# Nanobody design against a bacterial YCII-related domain-containing protein

The target, a YCII-related domain-containing protein: MKEFSLLFRMDITSEEAQPSPELLQTYLAQWSTWISKLSNQEVLAPGGNHFSREGKVLRSNNEITDGPYTAQQQSVAGYILVYAQDLEAASVLASECPILQGENTSVEVREIAVPGKL

The starting nanobody, numbered sequentially along its chain: AVQLQASGGGFVQPGGSLRLSCAASGFTLSDYAMGWFRQAPGKEREFVSAISGSGGSTYYADSVKGRFTISRDNSKNTVYLQMNSLRAEDTATYYCARVIILGFYKDEPQPVPDVWGQGTQVTVSS

Backbone model:
Amino acid sequence: MKEFSLLFRMDITSEEAQPSPELLQTYLAQWSTWISKLSNQEVLAPGGNHFSREGKVLRSNNEITDGPYTAQQQSVAGYILVYAQDLEAASVLASECPILQGENTSVEVREIAVPGKL
Amino acid sequence: AVQLQASGGGFVQPGGSLRLSCAASGFTLSDYAMGWFRQAPGKEREFVSAISGSGGSTYYADSVKGRFTISRDNSKNTVYLQMNSLRAEDTATYYCARVIILGFYKDEPQPVPDVWGQGTQVTVSS
């Protein structure tokens, strides 16, 4: 089994992109169901986390901007780690992520490289 | 298998205290955030408190802030909820859970359980 990061992106900066209180409860229930499924299948790895909306971006030209890195109105909101046989299997797990119901969202699936086989 | 065992519930008078324990097995507690939830009869299960894997961040529902304290002892693979100044409205079945904390839908942390423990009853009555 290999380990993959599932990086969640959405618009985390605008108020208009945030779900209503009612829709939020629906999303959280769907997230609980999905994560429980991954856990029951024993493919949920430890180490996932979420980010606040605060941040700074430091660039090679010495420019510093406030907030998270944002491209096409998306920023990385958080990530989880999963075990899968290969990238295709990890992508199948990620395809069920509730974030994909939102407009202008994505899940980026990246294999965790083993640095020097510690 | 991953298992969570909650204990320490009971009957207590208003103003009293109880300490709940949640013993974890089948996983390394320090790798995961943990939380407490409660459910009163006829109501939806609601968030009470959560603690990060490191123990560096704690979160509380407004209704329990200042009265309840969540803590963890990773060497015993156990999470605790110290409940002080108990009120009748704290009467519920209390559940511990392993959670992932989402923070990107709102400005507030949103604990999302992926493993539940069995409940322990807390009854606050005169």
């Amino acid at each position: 089994m290999k380990e993959f990061s599932l990086l969640f992106r959405m618009d985390i900066t605008s108020e208009e992109a945030q779900p209503s209180p009612e829709l939020l409860q629906t999303y959280l229930a769907q997230w609980s169901t999905w994560i429980s499924k991954l856990s029951n299948q024993e493919v949920l790895a430890p180490g996932g986390n979420h980010f606040s909306r605060e941040g700074k971006v430091l660039r090679s030209n010495n420019e510093i901007t406030d907030g998270p890195y944002t491209a096409q109105q998306q920023s990385v909101a958080g990530y989880i780690l999963v075990y899968a046989q290969d990238l295709e299997a990890a992508s199948v797990l990620a395809s069920e992520c509730p974030i994909l119901q939102g407009e202008n969202t994505s899940v980026e699936v990246r294999e965790i490289a083993v640095p020097g086989k510690l | 298998a991953v298992q969570l065992q909650a204990s320490g519930g009971g009957f207590v008078q208003p103003g009293g205290s109880l300490r709940l324990s949640c013993a974890a097995s089948g996983f390394t507690l320090s790798d995961y955030a943990m939380g407490w939830f409660r459910q009163a009869p006829g109501k939806e299960r609601e968030f009470v408190s959560a603690i990060s894997g490191s123990g560096g961040s704690t979160y509380y529902a407004d209704s329990v802030k200042g009265r309840f304290t969540i803590s963890r002892d990773n060497s015993k693979n156990t999470v605790y909820l110290q409940m002080n100044s108990l009120r009748a409205e704290d009467t519920a079945t209390y559940y511990c859970a392993r959670v992932i904390i989402l923070g990107f839908y709102k400005d507030e942390p949103q604990p999302v359980p992926d493993v539940w423990g069995q409940g322990t009853q807390v009854t606050v009555s005169s």

All structures and outcomes here are predictions, with no binding measurements behind them.

1. What does I101→L + D114→G do in the binder's CDR3 loop? The modelled interaction gets stronger, and this design becomes the current lead. Leucine keeps isoleucine's packing and backbone hydrogen bond with target H50. Glycine gives up aspartate's contacts with target I35 and S39 but keeps the backbone bond to S36. Removing a charge beside the nonpolar I35 may help, though neither replacement is tested alone. Elsewhere, binder K106 gains a salt bridge to target E15, and binder Y105 lets go of target W31.

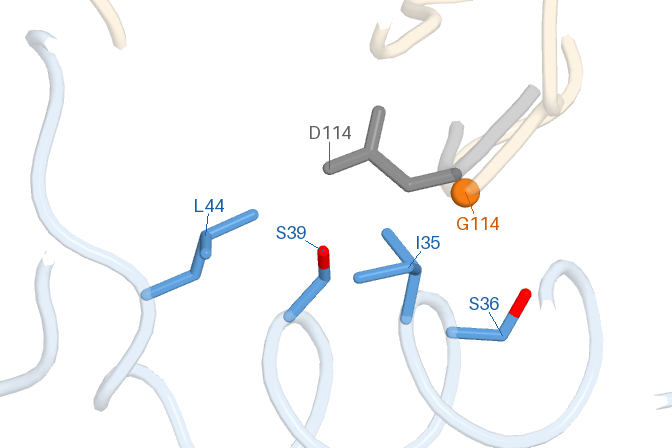
D114→G beside target I35, S36 and S39, with the old side chain gray, the new orange and target residues blue. Each close-up shows one of several predicted models, with close polar atoms joined by dashes; the discussion ignores those that don't recur across predictions.

2. How does G103→H + F104→I + V112→T + P113→Q fare? It ranks far worse and is dropped. In the current lead, F104 rests against target M10 and W31, V112 touches target W31 and S32, and the P113 backbone bonds to that serine. The variant cannot be placed reliably, so its contacts are unknown. Added polarity near the tryptophan is one possible cause among several.

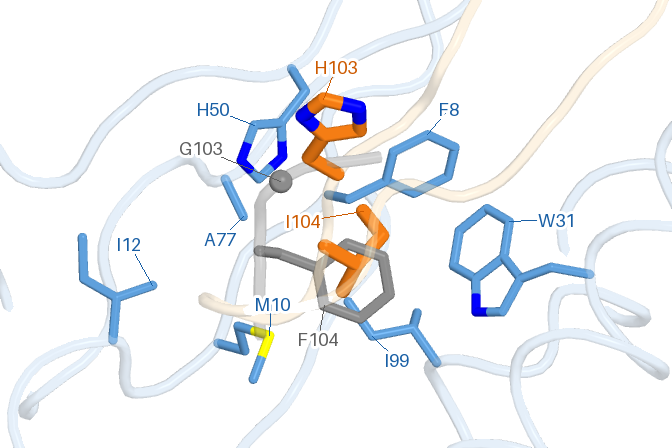
F104→I and G103→H with target F8, M10, W31, H50 and A77.

3. What follows from G103→Y + Y105→F? The modelled interaction gets weaker, so the current lead stays. Glycine only grazes target H50 and F51, whereas tyrosine lies against both and reaches S52. Binder F105 keeps target P19 and Y27 while trading L24 for M10, and the salt bridge to target E15 disappears. More contact at 103 does not guarantee a better design.

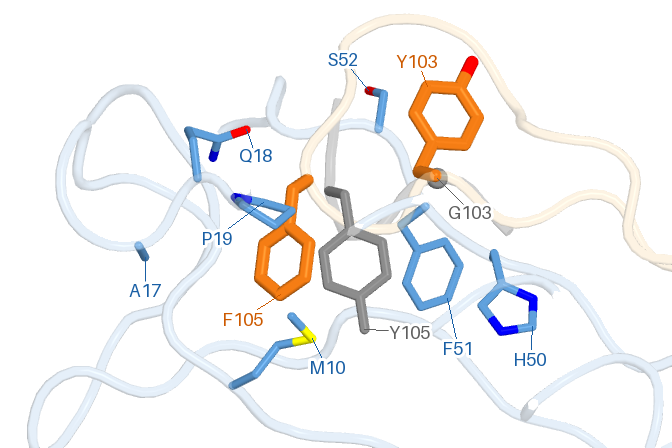
Y105→F and G103→Y among target M10, P19, H50, F51 and S52.

4. And F104→T on its own? The design ranks far worse and is set aside. Phenylalanine offers a broad nonpolar face to target M10 and W31; with the short, polar threonine, no dependable binding arrangement emerges. This single replacement suggests that position 104 needs a substantial hydrophobic side chain.

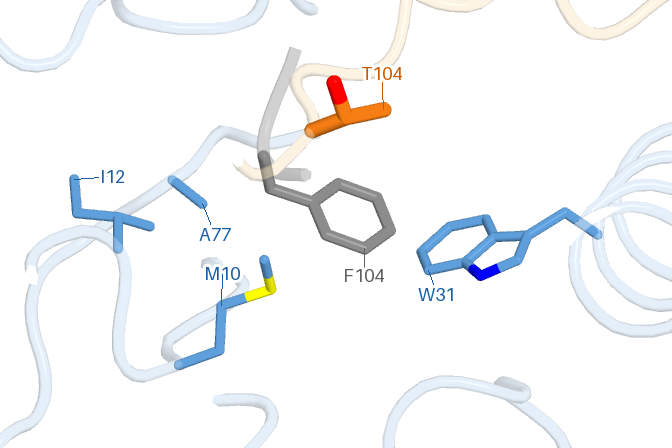
F104→T near target M10, I12, W31 and A77.

5. Where does L101→I + Y105→F + E108→Q + G114→D take the design? It falls far below the current lead and is discarded. Its position on the target is uncertain. Two replacements merely restore starting residues, binder E108 has no steady partner to lose, and phenylalanine retains the ring that meets target P19, L24 and Y27. The old contacts do not explain so large a loss.

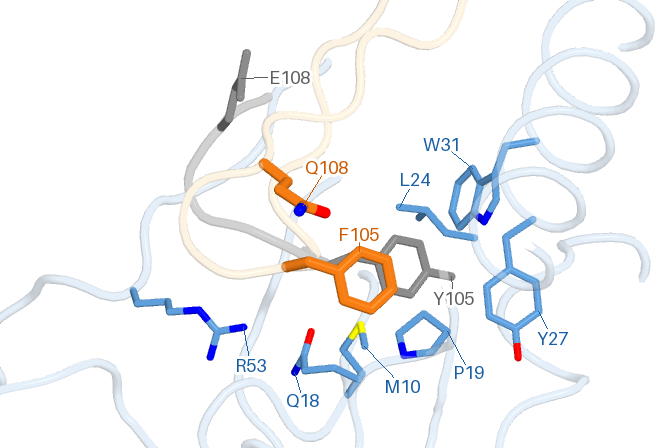
Y105→F and E108→Q with target P19, L24, Y27 and R53.

6. What about L102→F + P113→T? The modelled interaction gets much weaker, and neither replacement is kept. Binder L102 leans on target W31 in the current lead, and P113 makes its backbone bond to target S32. A rigid ring might crowd the tryptophan, or losing proline might loosen the loop, but without a trustworthy structure both ideas remain guesses.

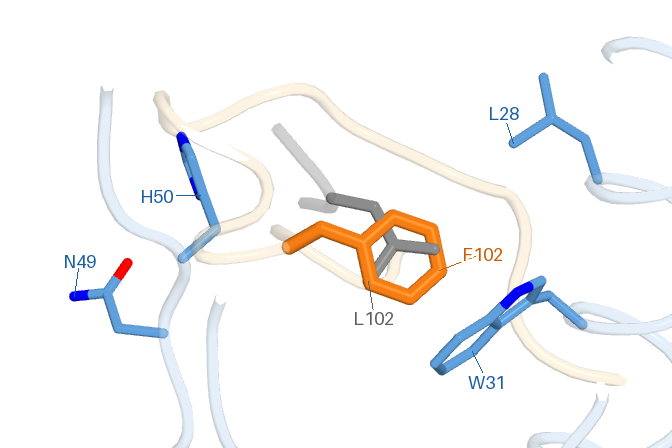
L102→F, laid onto the earlier design's pose, near target L28, W31, N49 and H50.

7. Does Y105→F matter by itself? The ranking is essentially unchanged, and tyrosine stays. Without its hydroxyl, the ring still meets target P19, L24 and Y27 and adds M10, while binder F104 picks up target F8. The hydroxyl therefore looks dispensable, which points to G103→Y as the likely liability in step 3.

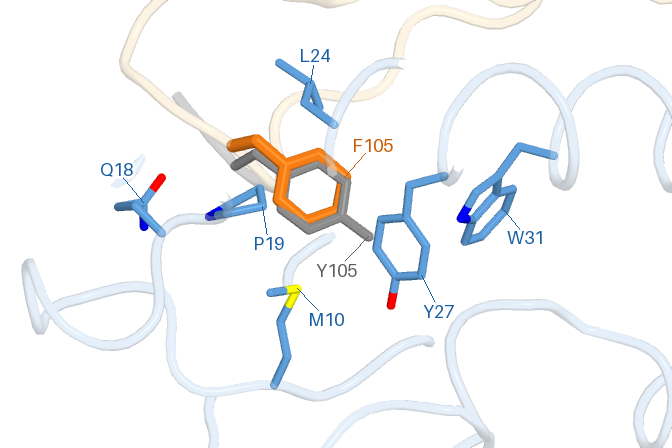
Y105→F among target M10, P19, L24 and Y27.

8. What happens with K106→P? The design ranks about level with the current lead, which is retained. Lysine forms a salt bridge with target E15 but also sits near the like charge of target R53. Proline sheds both interactions and nestles against target I12, Q18 and R53. Binder F104 gains contacts along the target helix, while binder L101 loses its backbone bond to target H50. The gains and losses may simply cancel.

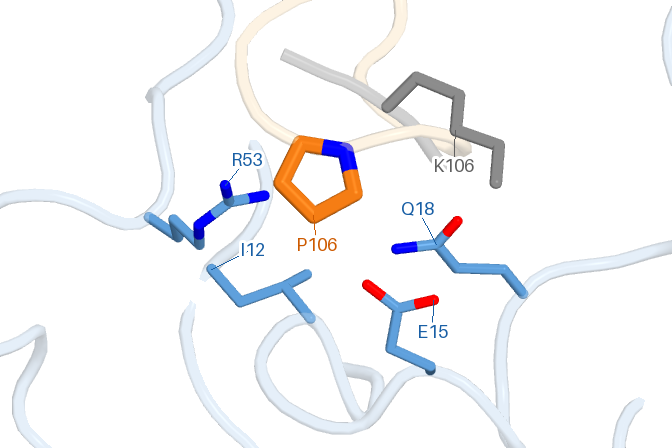
K106→P beside target I12, E15, Q18 and R53.

9. How does I100→L + Q110→V compare? It ranks far worse and goes no further. At binder position 100, leucine keeps target I35 but exchanges W31 for I80; at 110, valine touches target L28 just as glutamine does. The salt bridge to target E15 is lost, though step 8 gives that up without a net penalty. These modest shifts do not account for the size of the drop.

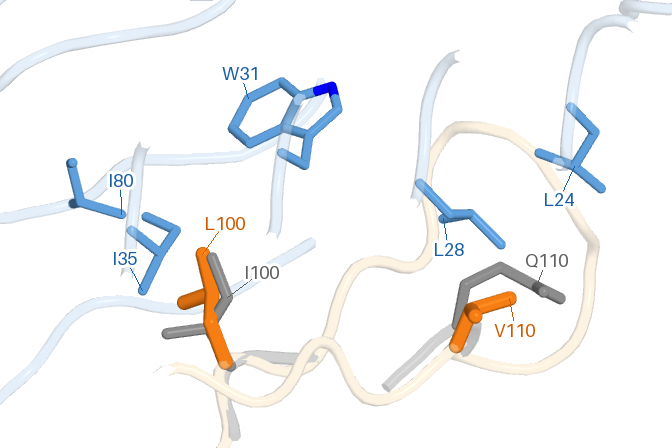
I100→L and Q110→V with target L28, W31, I35 and I80.

10. What comes of P111→A? The modelled interaction gets stronger, making this the current lead. Neither proline nor alanine holds a steady contact with the target, so the effect is probably indirect: a less constrained backbone may let CDR3 settle differently. Consistent with that, binder F104 gains target F8, and binder Y105 regains its packing and hydrogen bond with target W31. The design improves despite losing the salt bridge to target E15.

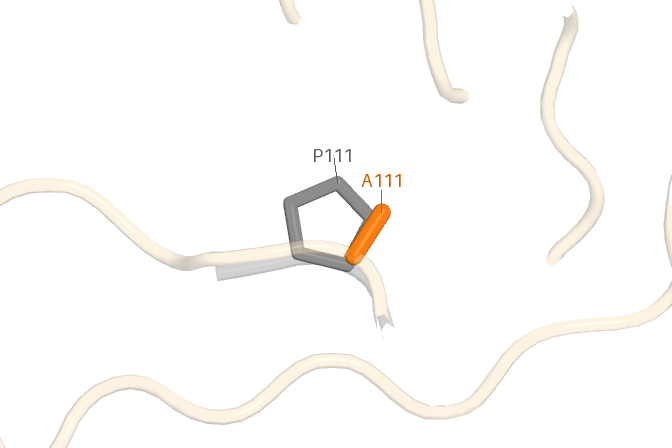
P111→A, with no target residue close enough to be drawn.

11. Which way does F104→L + K106→G move the ranking? The design ranks better, and both replacements carry forward. Leucine loses target F8 but keeps M10, W31 and A77 and adds target I99, so an aromatic ring appears unnecessary here. Glycine gives up lysine's contacts with target P19 and L24 and bonds through its backbone to Q18. Both new residues also make backbone hydrogen bonds to target R53. These may outweigh the loss of binder D107's salt bridge to that arginine and binder L101's bond to target H50, although the credit cannot be divided.

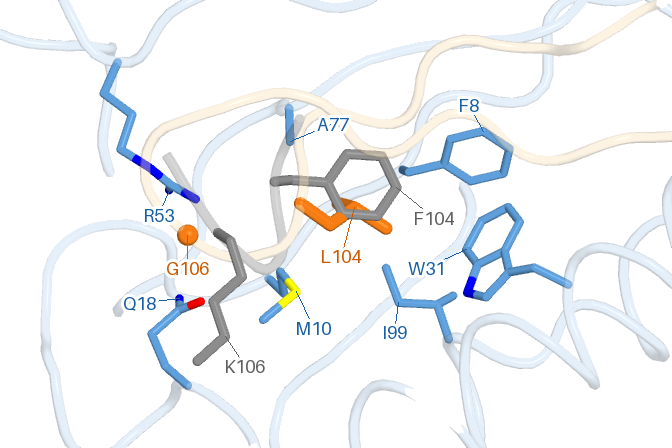
F104→L and K106→G among target M10, Q18, W31, R53 and A77.

12. What if Y59→S + L101→H + L102→A + P109→Q alters CDR2 and CDR3 together? The modelled interaction becomes far weaker, and the current lead stands. Before the change, binder L101 and P109 press on target H50, Y59 from CDR2 just brushes it, and binder L102 meets target W31. The variant finds no convincing placement. Making all four smaller or more polar plausibly strips away too much nonpolar surface.

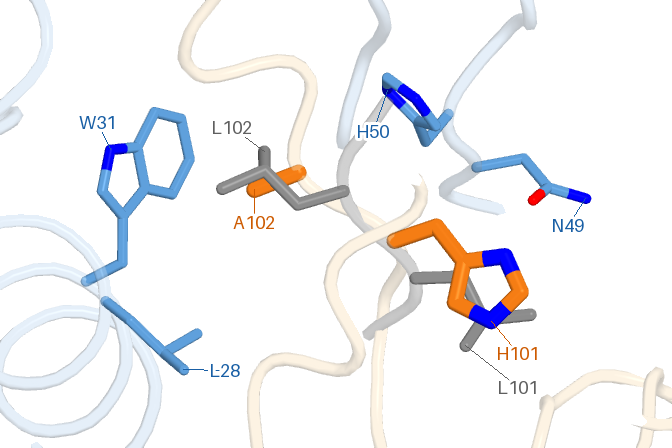
L102→A and L101→H near target L28, W31, N49 and H50.

13. How does G103→R turn out? It ranks worse, so glycine remains. Where glycine only skims the surface, arginine lies against target H50 and S52. Binder L101 recovers its bond to H50, but binder I100 loses target I80, binder L104 loses target I99, and binder G106 loses its bond to target R53. Taken with the earlier tyrosine, this suggests that a large side chain at 103 displaces its neighbours.

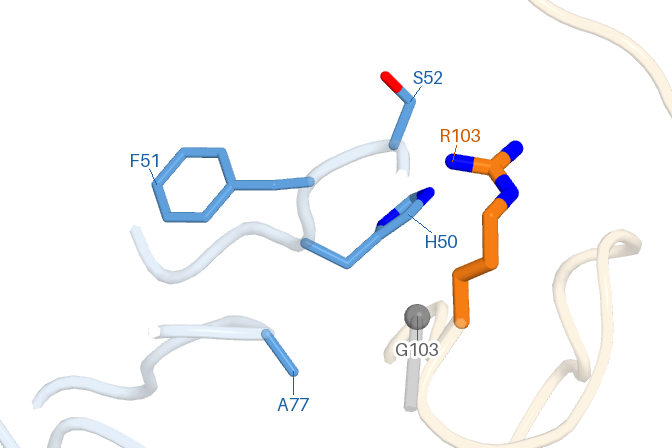
G103→R beside target H50, F51, S52 and A77.

14. What is the effect of L101→F + P109→A? The modelled interaction weakens sharply, and the pair is dropped. Both positions still touch target H50, and binder D107 regains its salt bridge. However, binder I100 parts from target I80 and binder V112 from target I35. Reshaping the loop around the histidine may disturb hydrophobic packing farther away, but either replacement could be responsible.

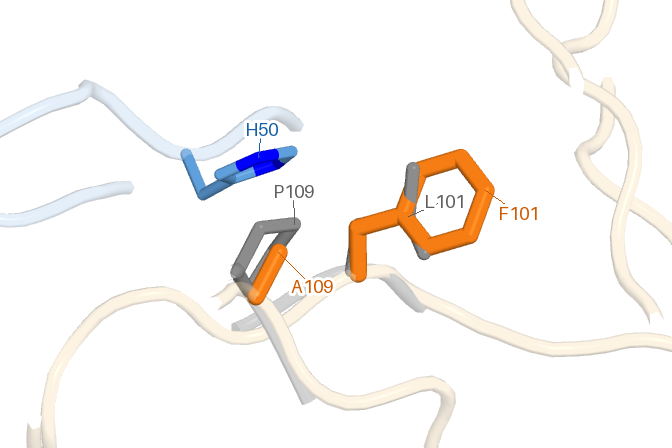
L101→F and P109→A with target H50.

15. Where does L102→M + G103→P + Y105→F + V112→I land? It ranks better and becomes the current lead. At 102, flexible methionine leaves target W31 and reaches the strand residues F8 and G78. Compact proline at 103 sits on target A77, which glycine hardly reaches. Binder F105 keeps only target P19 and L24, and I112 covers target W31, S32 and I35 as valine does. Meanwhile, binder L104 shifts from target M10, A77 and I99 to Y27, still touching W31, and binder D107 pairs with target R53 again. A better overall fit seems likely, but no single replacement can claim it.

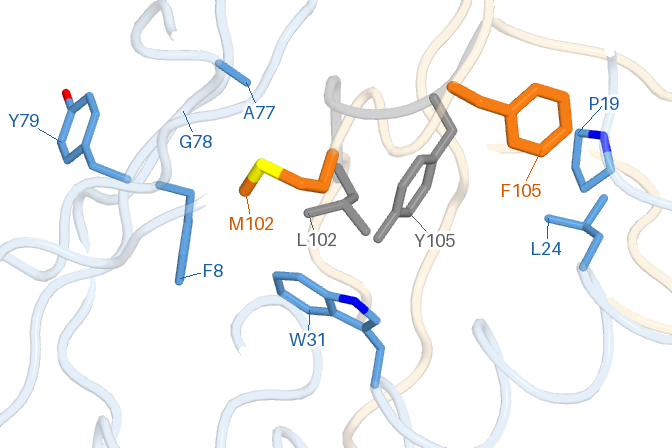
Y105→F and L102→M among target F8, P19, L24, W31 and G78.

16. What does I100→W + I112→S bring? The design ranks far worse and is not kept. In the current lead, I100 contacts target I35 and I80, while I112 lies along the target helix at W31, S32 and I35. The variant's contacts cannot be assigned with confidence. Tryptophan may be too bulky for the first site, and serine too small and polar for the second.

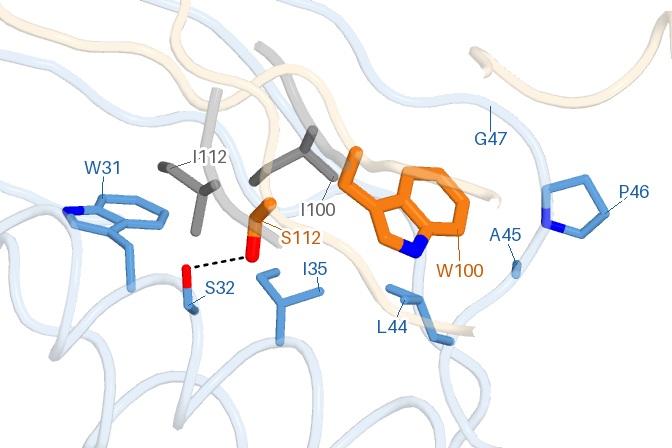
I100→W and I112→S near target W31, S32, I35 and L44.

17. And I112→V + G114→D? The modelled interaction gets much weaker, leaving the current lead in place. Valine trims a side chain that touches target I35, and aspartate adds charge where glycine bonds to neighbouring target S36. No reliable complex results. Since the starting design accommodates both residues, their effect probably depends on the rest of the loop.

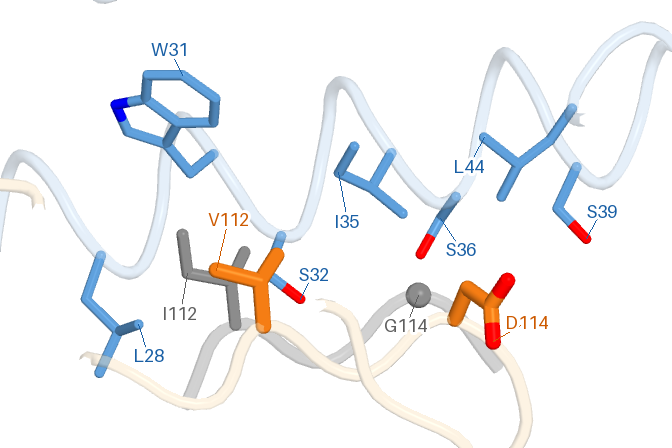
I112→V and G114→D with target W31, S32, I35, S36 and S39.

18. How does the design respond to L104→P + G114→D? It ranks far worse, and both replacements are discarded. Its placement is unresolved. Proline could sacrifice leucine's packing against target Y27 and W31, and could over-restrain the backbone next to binder P103. Every step that restores D114 fares badly, but always alongside other replacements, so aspartate remains only a suspect.

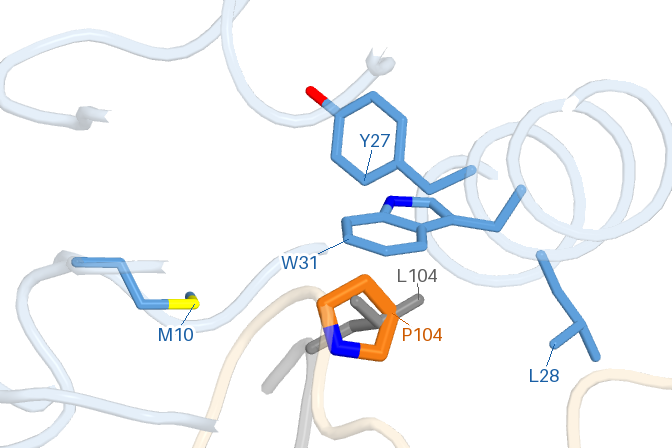
L104→P beside target M10, Y27, L28 and W31.

The best design overall comes from step 15 and ranks far better than the start, with a confidently predicted interface. It carries I101→L + L102→M + G103→P + F104→L + Y105→F + K106→G + P111→A + V112→I + D114→G, all in CDR3.

Its sequence is: AVQLQASGGGFVQPGGSLRLSCAASGFTLSDYAMGWFRQAPGKEREFVSAISGSGGSTYYADSVKGRFTISRDNSKNTVYLQMNSLRAEDTATYYCARVILMPLFGDEPQAIPGVWGQGTQVTVSS

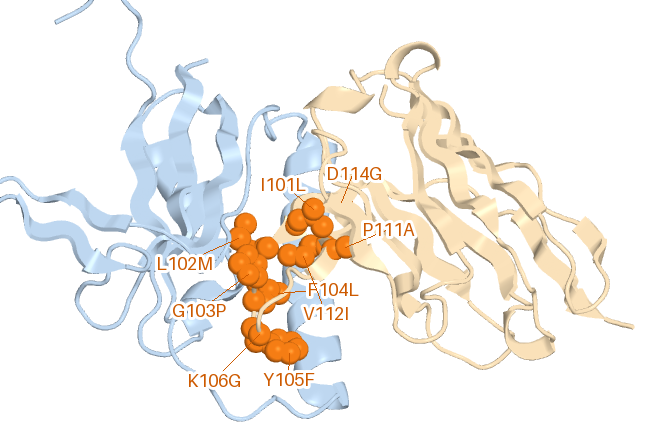
The whole final complex, with the target pale blue, the binder pale orange and side chains that differ from the start as orange spheres.

What, then, does this target want from a binder? The predictions favor a largely hydrophobic CDR3 spread across its helix and strands, supported by CDR1 residues D31 and Y32 on target P46. They favor isoleucine at 100 and 112 around target I35, methionine at 102 reaching target F8, leucine or phenylalanine at 104 against target W31, and an aromatic ring at 105 by target P19 and L24. Binder L101 and P109 cover target H50.

The favored polar contacts are mostly backbone bonds, from binder L101, G106, P113 and G114 to target H50, R53, S32 and S36 respectively, joined by a salt bridge from binder D107 to target R53. Compact residues suit binder positions 103, 106, 111 and 114. The predictions argue most clearly against a large side chain at 103 or a small polar one at 104. Less certainly, because those replacements come in groups, they disfavor extra bulk at 100, rings at 101, polarity at 112 and aspartate at 114.